# Side-chain swaps in a minibinder against 3-mercaptopyruvate sulfurtransferase

The target is 3-mercaptopyruvate sulfurtransferase from Parvularculaceae.

Target sequence: MNSFGPLVSTDWLSENLGQKDLKIIDGSWRMPGQGEAIDKYRKQHIPGAVFFDIDAISDYSTDLPHMLPPSKQFEAAVGALGISDKDNIVVYDEKGLFSAARVWWTFRAMGHENIAVLDGGLPKWTREGHPLTADAINISPVNYNAVPIPKLSASHADVRKAINAKSACIIDARPAERFEGHAPEPRPGLRSGHMPGAVNIPHDRLLTETGVFRTPDEIRDIFANAGVESQKPVITSCGSGVTASILALALELIGCGAYAVYDGSWAEWGDERNDSATFPVVSDAKK

Starting binder: MSEEYEENLEEAREDMIKEKLRRLKGKGITDPEEVKKKLEEKFKRFDEFLKKVREAYKKGIVVKF

Structure prediction before any mutation:
């Protein structure tokens, strides 16, 4: 049973700053060309926070963006950050509830259960006047022992099987215009549209106007209205696996025990060089 | 870390290089040695961070990211 997570409030974190077994991660991430997230971390971060670079802590054997790293590379990175497999972890990001969910899922996929996302992230923390610093941090490197959980990830083969058998709900966190095929993808060389049978839940619908997560009942309604069946496993997708993790966090909040993130997402499936029979794409004009 | 830990990390890196080269050979990419060098530069940058943290710890000083 996970007694810690998957969300904690800014008040809770403020009251628990400095606890020995609590580690804080800045998991901020920006699209290429939008500046470096680490520069914001250097100027201000929650006291004690270390920076987790999702692009650097990734699988270098592929050209796909920020795929889950081999477990031994993850262990080396995280251990160097002073985080053990026994720590309680809070992850936040500069946008609110965005890439922090990706870092959360990464740790979950490596067997870490005691991890939470900061509800409202850095914007809410700052707005409420909680402590911020530019200080360098003390790090005591440790060994981290990952226990990977393969079922929290889906491969393209898993997705293809699920589409063909109709054995899972595929939900896509991308903006509606990209899902529908009416807008180009931000990454070059990708087809427009979505996977056959997928439903669209743009990730920002899961957040209130103040940037916190909607209640579990509201989330259940959003999923039900989109056609997500409560008794089927769910596979989440997006552009590259970042916002698909926000959907995964929402599924965790409502008690869904059978979800996986399709890490390759549209960056993999939508590649225009892919065989269309193996990686079929549809648009709403063809529905 | 331990000597075993460093050996396991090096094995994972060798596997990543082999897999990258295997994939590029199937695509007809022009210079496998340049690609291998690029991966090794990424590993070096990672190792420089690890070394920075270890040395700061030995000296009892803070780490700047």

None of these binders has been made or tested, so every structure and binding effect here is a computed prediction.

## 1. A12S, I61T and K64E

The first variant swaps A to S at position 12, I to T at position 61 and K to E at position 64. Binder A12, in the first helix, grazes target P70 and K72. In the binder's tail, I61 brushes target N138 and K64 rests on target A136.

Relative to the starting design, predicted binding improves, and this becomes the current lead. S12 settles against target K72, while T61 and E64 keep their predecessors' contacts and binder V62 loses target N138. A small polar residue may suit the spot beside a lysine, but no single swap can take the credit.

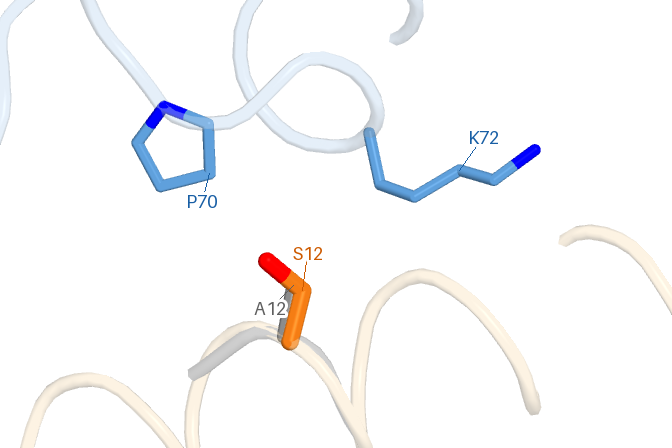
A12S beside target P70 and K72, with the old side chain gray, the new one orange and target residues blue. In every panel, a dashed line is a polar contact in that particular model; the text counts only contacts that most of the models share.

## 2. Y57F

Next comes Y to F at position 57, in the second helix. The tyrosine lies against target loop residues S140 and P141.

Introducing this swap is predicted to lower binding sharply, so the lead stays. F57 touches the same residues, and the contacts don't explain the drop. The missing hydroxyl may help the ring sit at a partly exposed edge.

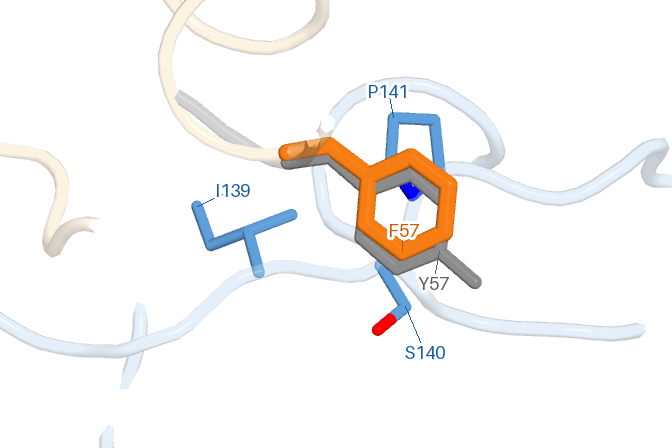
Y57F with target I139, S140 and P141.

## 3. R23K, V62I and E64N

The swaps are R to K at position 23, V to I at position 62 and E to N at position 64. Binder R23, in the first helix, contacts target S61 and hydrogen-bonds to target T62. In the tail, V62 meets target A136 and I137, and E64 meets A136.

The modelled consequence is much worse binding, and all three are dropped. The binder has no reliable placement to inspect. Lysine may fail to reproduce arginine's hydrogen bond, or isoleucine may crowd the tail, but the effects can't be separated.

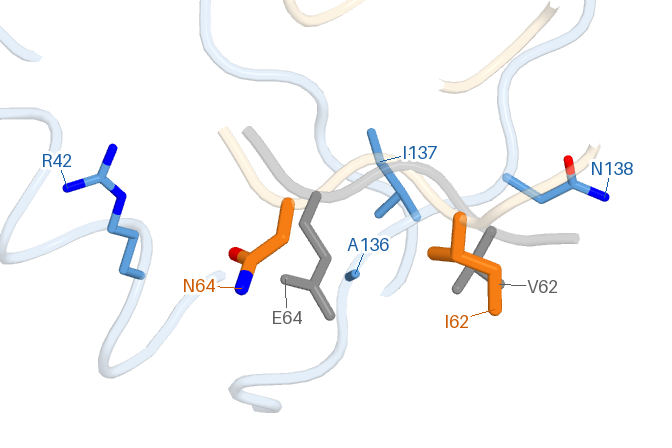
V62I and E64N with target R42, A136, I137 and N138.

## 4. Y5M, F43H and F46L

This variant has Y to M at position 5, F to H at position 43 and F to L at position 46. Binder Y5 hydrogen-bonds to the backbone of target E75 and A76. From the second helix, F43 contacts target Y60, and F46 covers target A76, A77 and A80.

Against the current lead, it loses heavily on predicted affinity and is set aside. No dependable complex emerges. Methionine lacks tyrosine's hydroxyl, histidine is more polar than phenylalanine, and leucine offers the alanine patch less surface. Any of these could contribute.

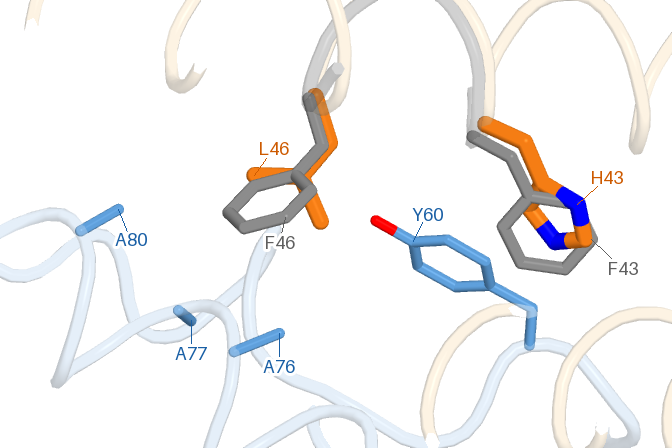
F46L and F43H, laid onto the earlier design's pose, with target Y60, A76, A77 and A80.

## 5. F65M

Here the swap is F to M at position 65, the binder's last residue. Its ring sits among target Y41, V50, F51, L81, I137 and I139, with a backbone hydrogen bond to target R42.

Computed binding deteriorates badly relative to the lead, so F65 stays. M65 keeps the hydrogen bond and still reaches Y41, V50 and F51, but loses L81, I137 and I139. A slim, flexible chain probably cannot span this hydrophobic pocket as a flat ring does.

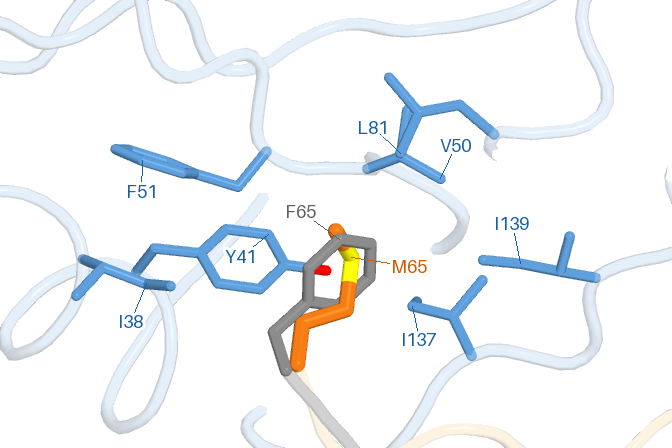
F65M among target I38, Y41, V50, F51, L81, I137 and I139.

## 6. V62A

This one swaps V to A at position 62, where the binder's tail runs along target A136 and I137.

The swap is expected to raise binding, and the variant becomes the current lead. A62 keeps both contacts, while binder F65 loses touch with target I137. No new contact accounts for the gain. Perhaps a smaller, unbranched residue lets the tail lie more comfortably along the target loop.

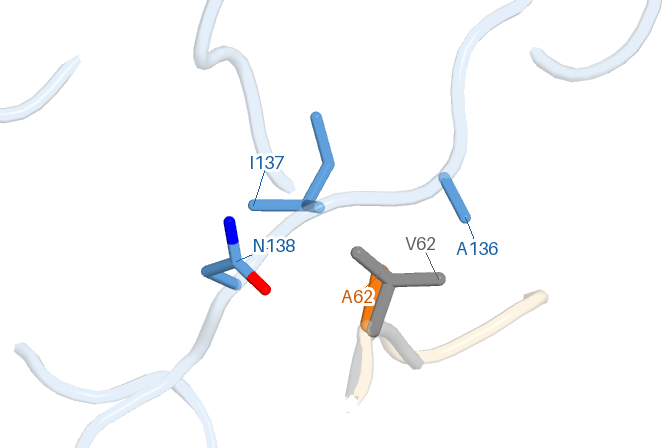
V62A with target A136, I137 and N138.

## 7. K20R, R45I and Y57F

The swaps are K to R at position 20, R to I at position 45 and Y to F at position 57. Binder K20 lies on target S61 and forms a salt bridge with target D63. Binder R45 has no lasting partner on the target, and Y57 meets target S140 and P141.

Taken together, they make predicted binding far worse, and none is kept. The binder's position becomes uncertain. Y57F is damaging alone in variant 2 and may be enough to explain this, which leaves the other two swaps unjudged.

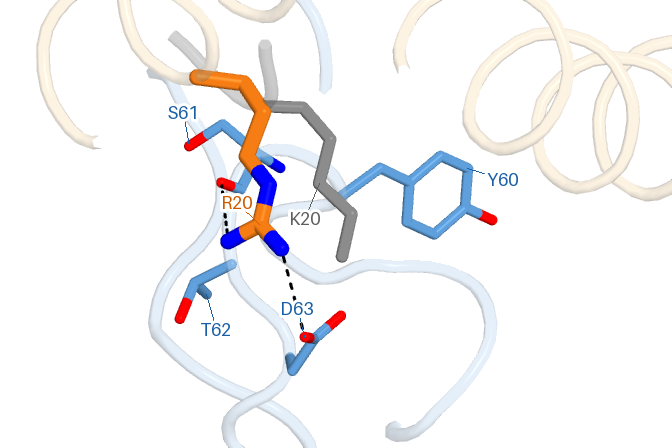
K20R with target Y60, S61, T62 and D63.

## 8. N8D, R13F and M16Q

All three swaps are in the first helix: N to D at position 8, R to F at position 13 and M to Q at position 16. Binder N8 touches target K72, and R13 makes no consistent contact. M16 nestles among target D59, Y60, S61, P70 and Q73.

This variant loses to the lead on modelled affinity and is discarded. D8 leaves K72, F13 picks up Y60, and Q16 only skims Y60 and S61. The binder shifts, bringing its L39 to target T62 and D63 and letting its K42 hydrogen-bond to the T62 backbone. Meanwhile binder Y5 loses its hydrogen bonds and L9 leaves target A76. The new contacts apparently don't make up for the first helix's loosened grip.

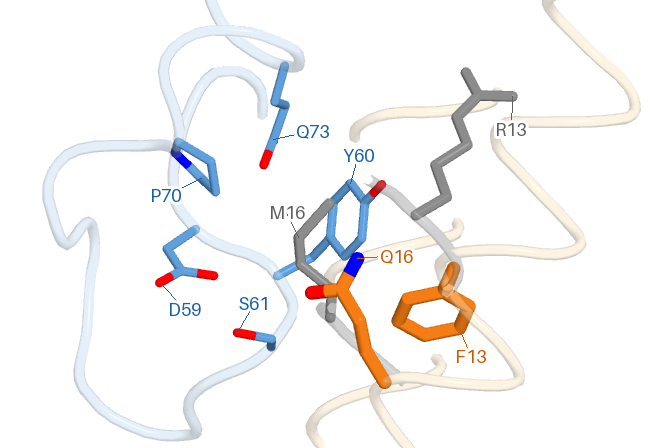
M16Q and R13F with target D59, Y60, S61, P70 and Q73.

## 9. L9I, R23W and F65L

Now we have L to I at position 9, R to W at position 23 and F to L at position 65. Binder L9 touches target A76, R23 hydrogen-bonds to target T62, and F65 fills the pocket around target F51.

Relative to the lead, predicted binding deteriorates severely, so nothing carries forward. There is no trustworthy bound arrangement. Losing the terminal ring is a reasonable suspect given variant 5, though bulky tryptophan or a β-branched isoleucine in the helix could also hurt.

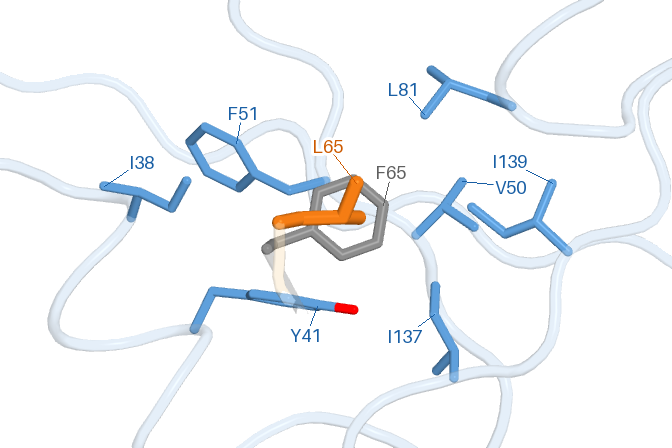
F65L among target I38, Y41, V50, F51, L81, I137 and I139.

## 10. M16Q

This variant tests M to Q at position 16 alone. The methionine bridges target loop residues D59 to S61 with P70 and Q73.

Introducing it is expected to lower binding substantially, so M16 stays. Q16 holds no stable contact, and again binder Y5 loses its hydrogen bonds and L9 leaves target A76. Glutamine is similar in length, but its amide probably prefers water to this niche, unseating the helix. The milder loss in variant 8 suggests the other swaps there partly compensate.

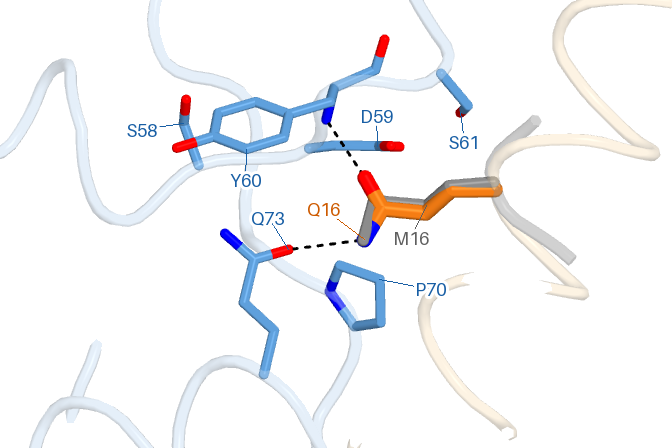
M16Q with target S58, D59, Y60, S61, P70 and Q73.

## 11. I17M

The swap is I to M at position 17, a first-helix residue with no persistent target contact.

The computed consequence is much weaker binding, and the lead is unchanged. M17 doesn't engage the target either, though binder F46 loses target A80. That hardly explains so large a drop. I17 may help hold the binder's helices in register.

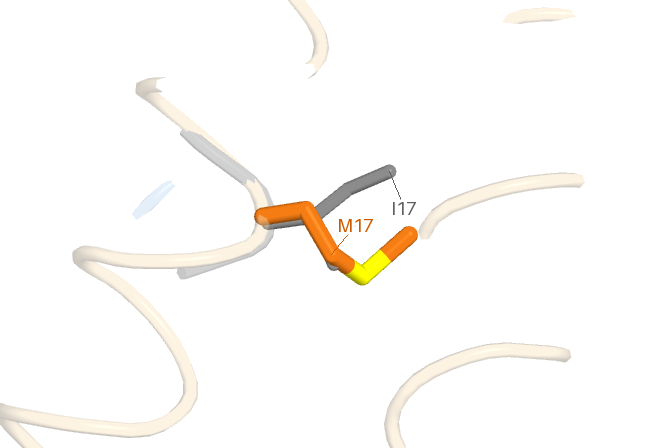
I17M, with no target residue near enough to draw.

## 12. K20R

Here K to R at position 20 is tried alone. The lysine contacts target S61 and pairs with target D63.

The variant roughly ties with the lead on predicted affinity and is not adopted. R20 keeps both interactions, although binder M16 loses target D59. Either positive side chain seems able to serve D63, which points to the other swaps as the trouble in variant 7.

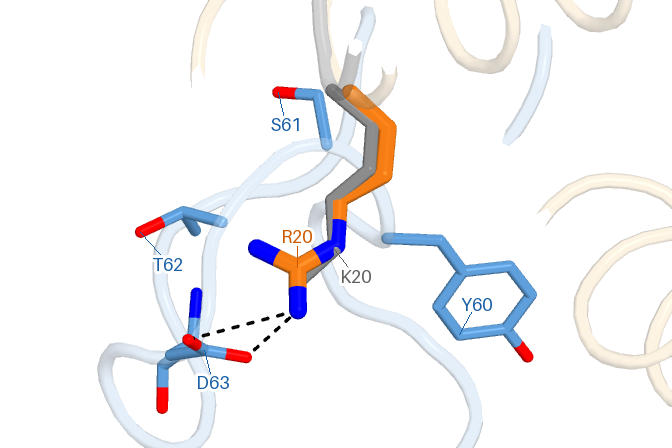
K20R beside target Y60, S61, T62 and D63.

## 13. L39F, F43Y and L50M

These second-helix swaps are L to F at position 39, F to Y at position 43 and L to M at position 50. Binder L39 and F43 both lean on target Y60, and L50 covers target A80.

Modelled binding falls steeply relative to the lead, and the swaps are dropped. Y43 stays on Y60, F39 extends to target S61 and T62, and M50 spreads to target A76 and A77. The binder moves, its K42 hydrogen-bonding to the backbone of target T62 and L64 and its R45 pairing with target E36. However, binder Y5 loses its hydrogen bonds and N8 leaves target K72. The bulkier or longer side chains may lever the first helix away.

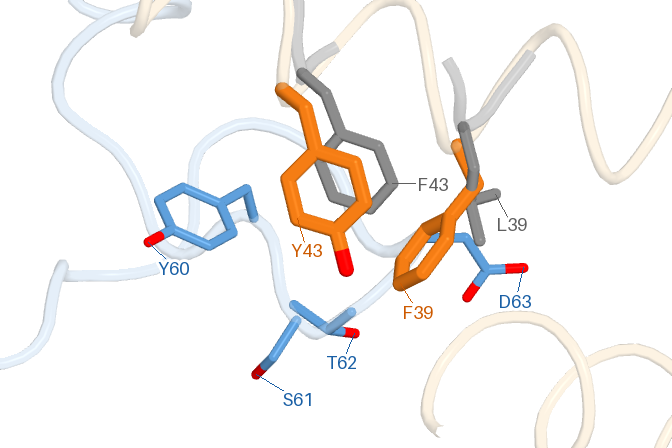
L39F and F43Y, with the old binder laid onto the new pose, beside target Y60, S61, T62 and D63.

## 14. F49I

The swap is F to I at position 49, where the binder's second helix meets target L81.

Introducing it is predicted to lower binding greatly, so F49 stays. I49 no longer holds onto the target. Binder F46 loses target A76 and A80, and Y5 loses its bond to target E75, while R45 gains a salt bridge with target E36. Isoleucine is probably too short to reach L81 and brace the neighboring contacts.

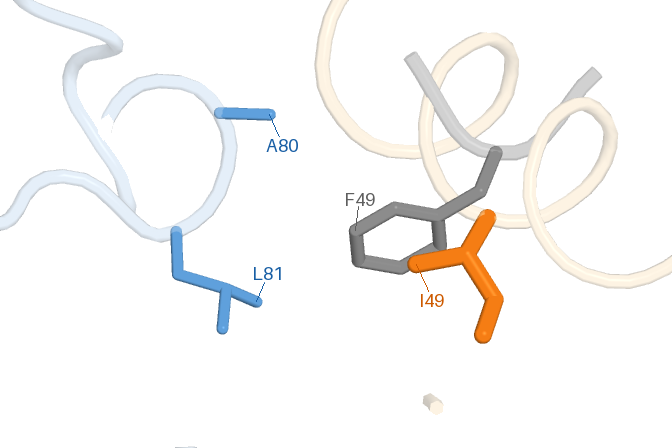
F49I with target A80 and L81.

## What this target wants

The best design overall is variant 6, carrying A12S, I61T, V62A and K64E. It has a confidently modelled interface and is predicted to bind better than the start.

Final binder: MSEEYEENLEESREDMIKEKLRRLKGKGITDPEEVKKKLEEKFKRFDEFLKKVREAYKKGTAVEF

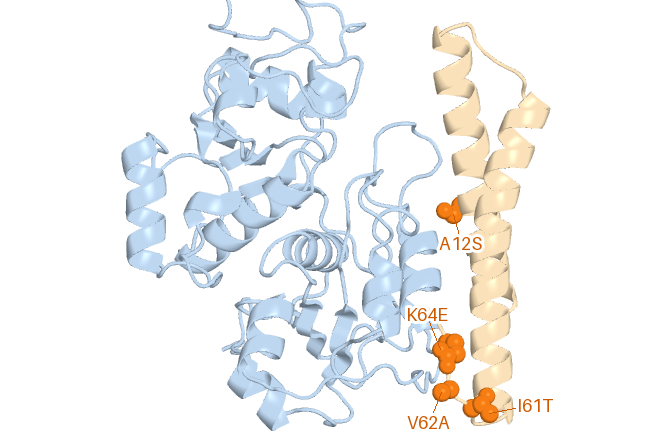
The whole final complex, with the target pale blue, the binder pale orange and side chains that differ from the start as orange spheres.

The predictions favor well-fitted hydrophobic and aromatic anchors. Single swaps support binder F65 in the pocket around target Y41, V50, F51, L81 and I139, F49 against target L81, and M16 between target Y60 and P70. They also support Y57, hydroxyl included, at target S140 and P141, and I17 away from the interface.

The modelled tail prefers small alanine to valine at position 62, beside the backbone hydrogen bond from binder V63 to target I137. Position 20 accepts lysine or arginine opposite target D63. Binder Y5 on the target's E75 and A76 backbone, R23 at target T62, F43 on target Y60 and F46 over the alanine patch look worth keeping, though they are only changed in combinations. The same caution applies to S12, T61 and E64.

The predictions argue against trading the anchor rings for aliphatic chains, putting glutamine at position 16, or enlarging several second-helix residues together. In these models, extra contacts elsewhere don't compensate for loosening the first helix.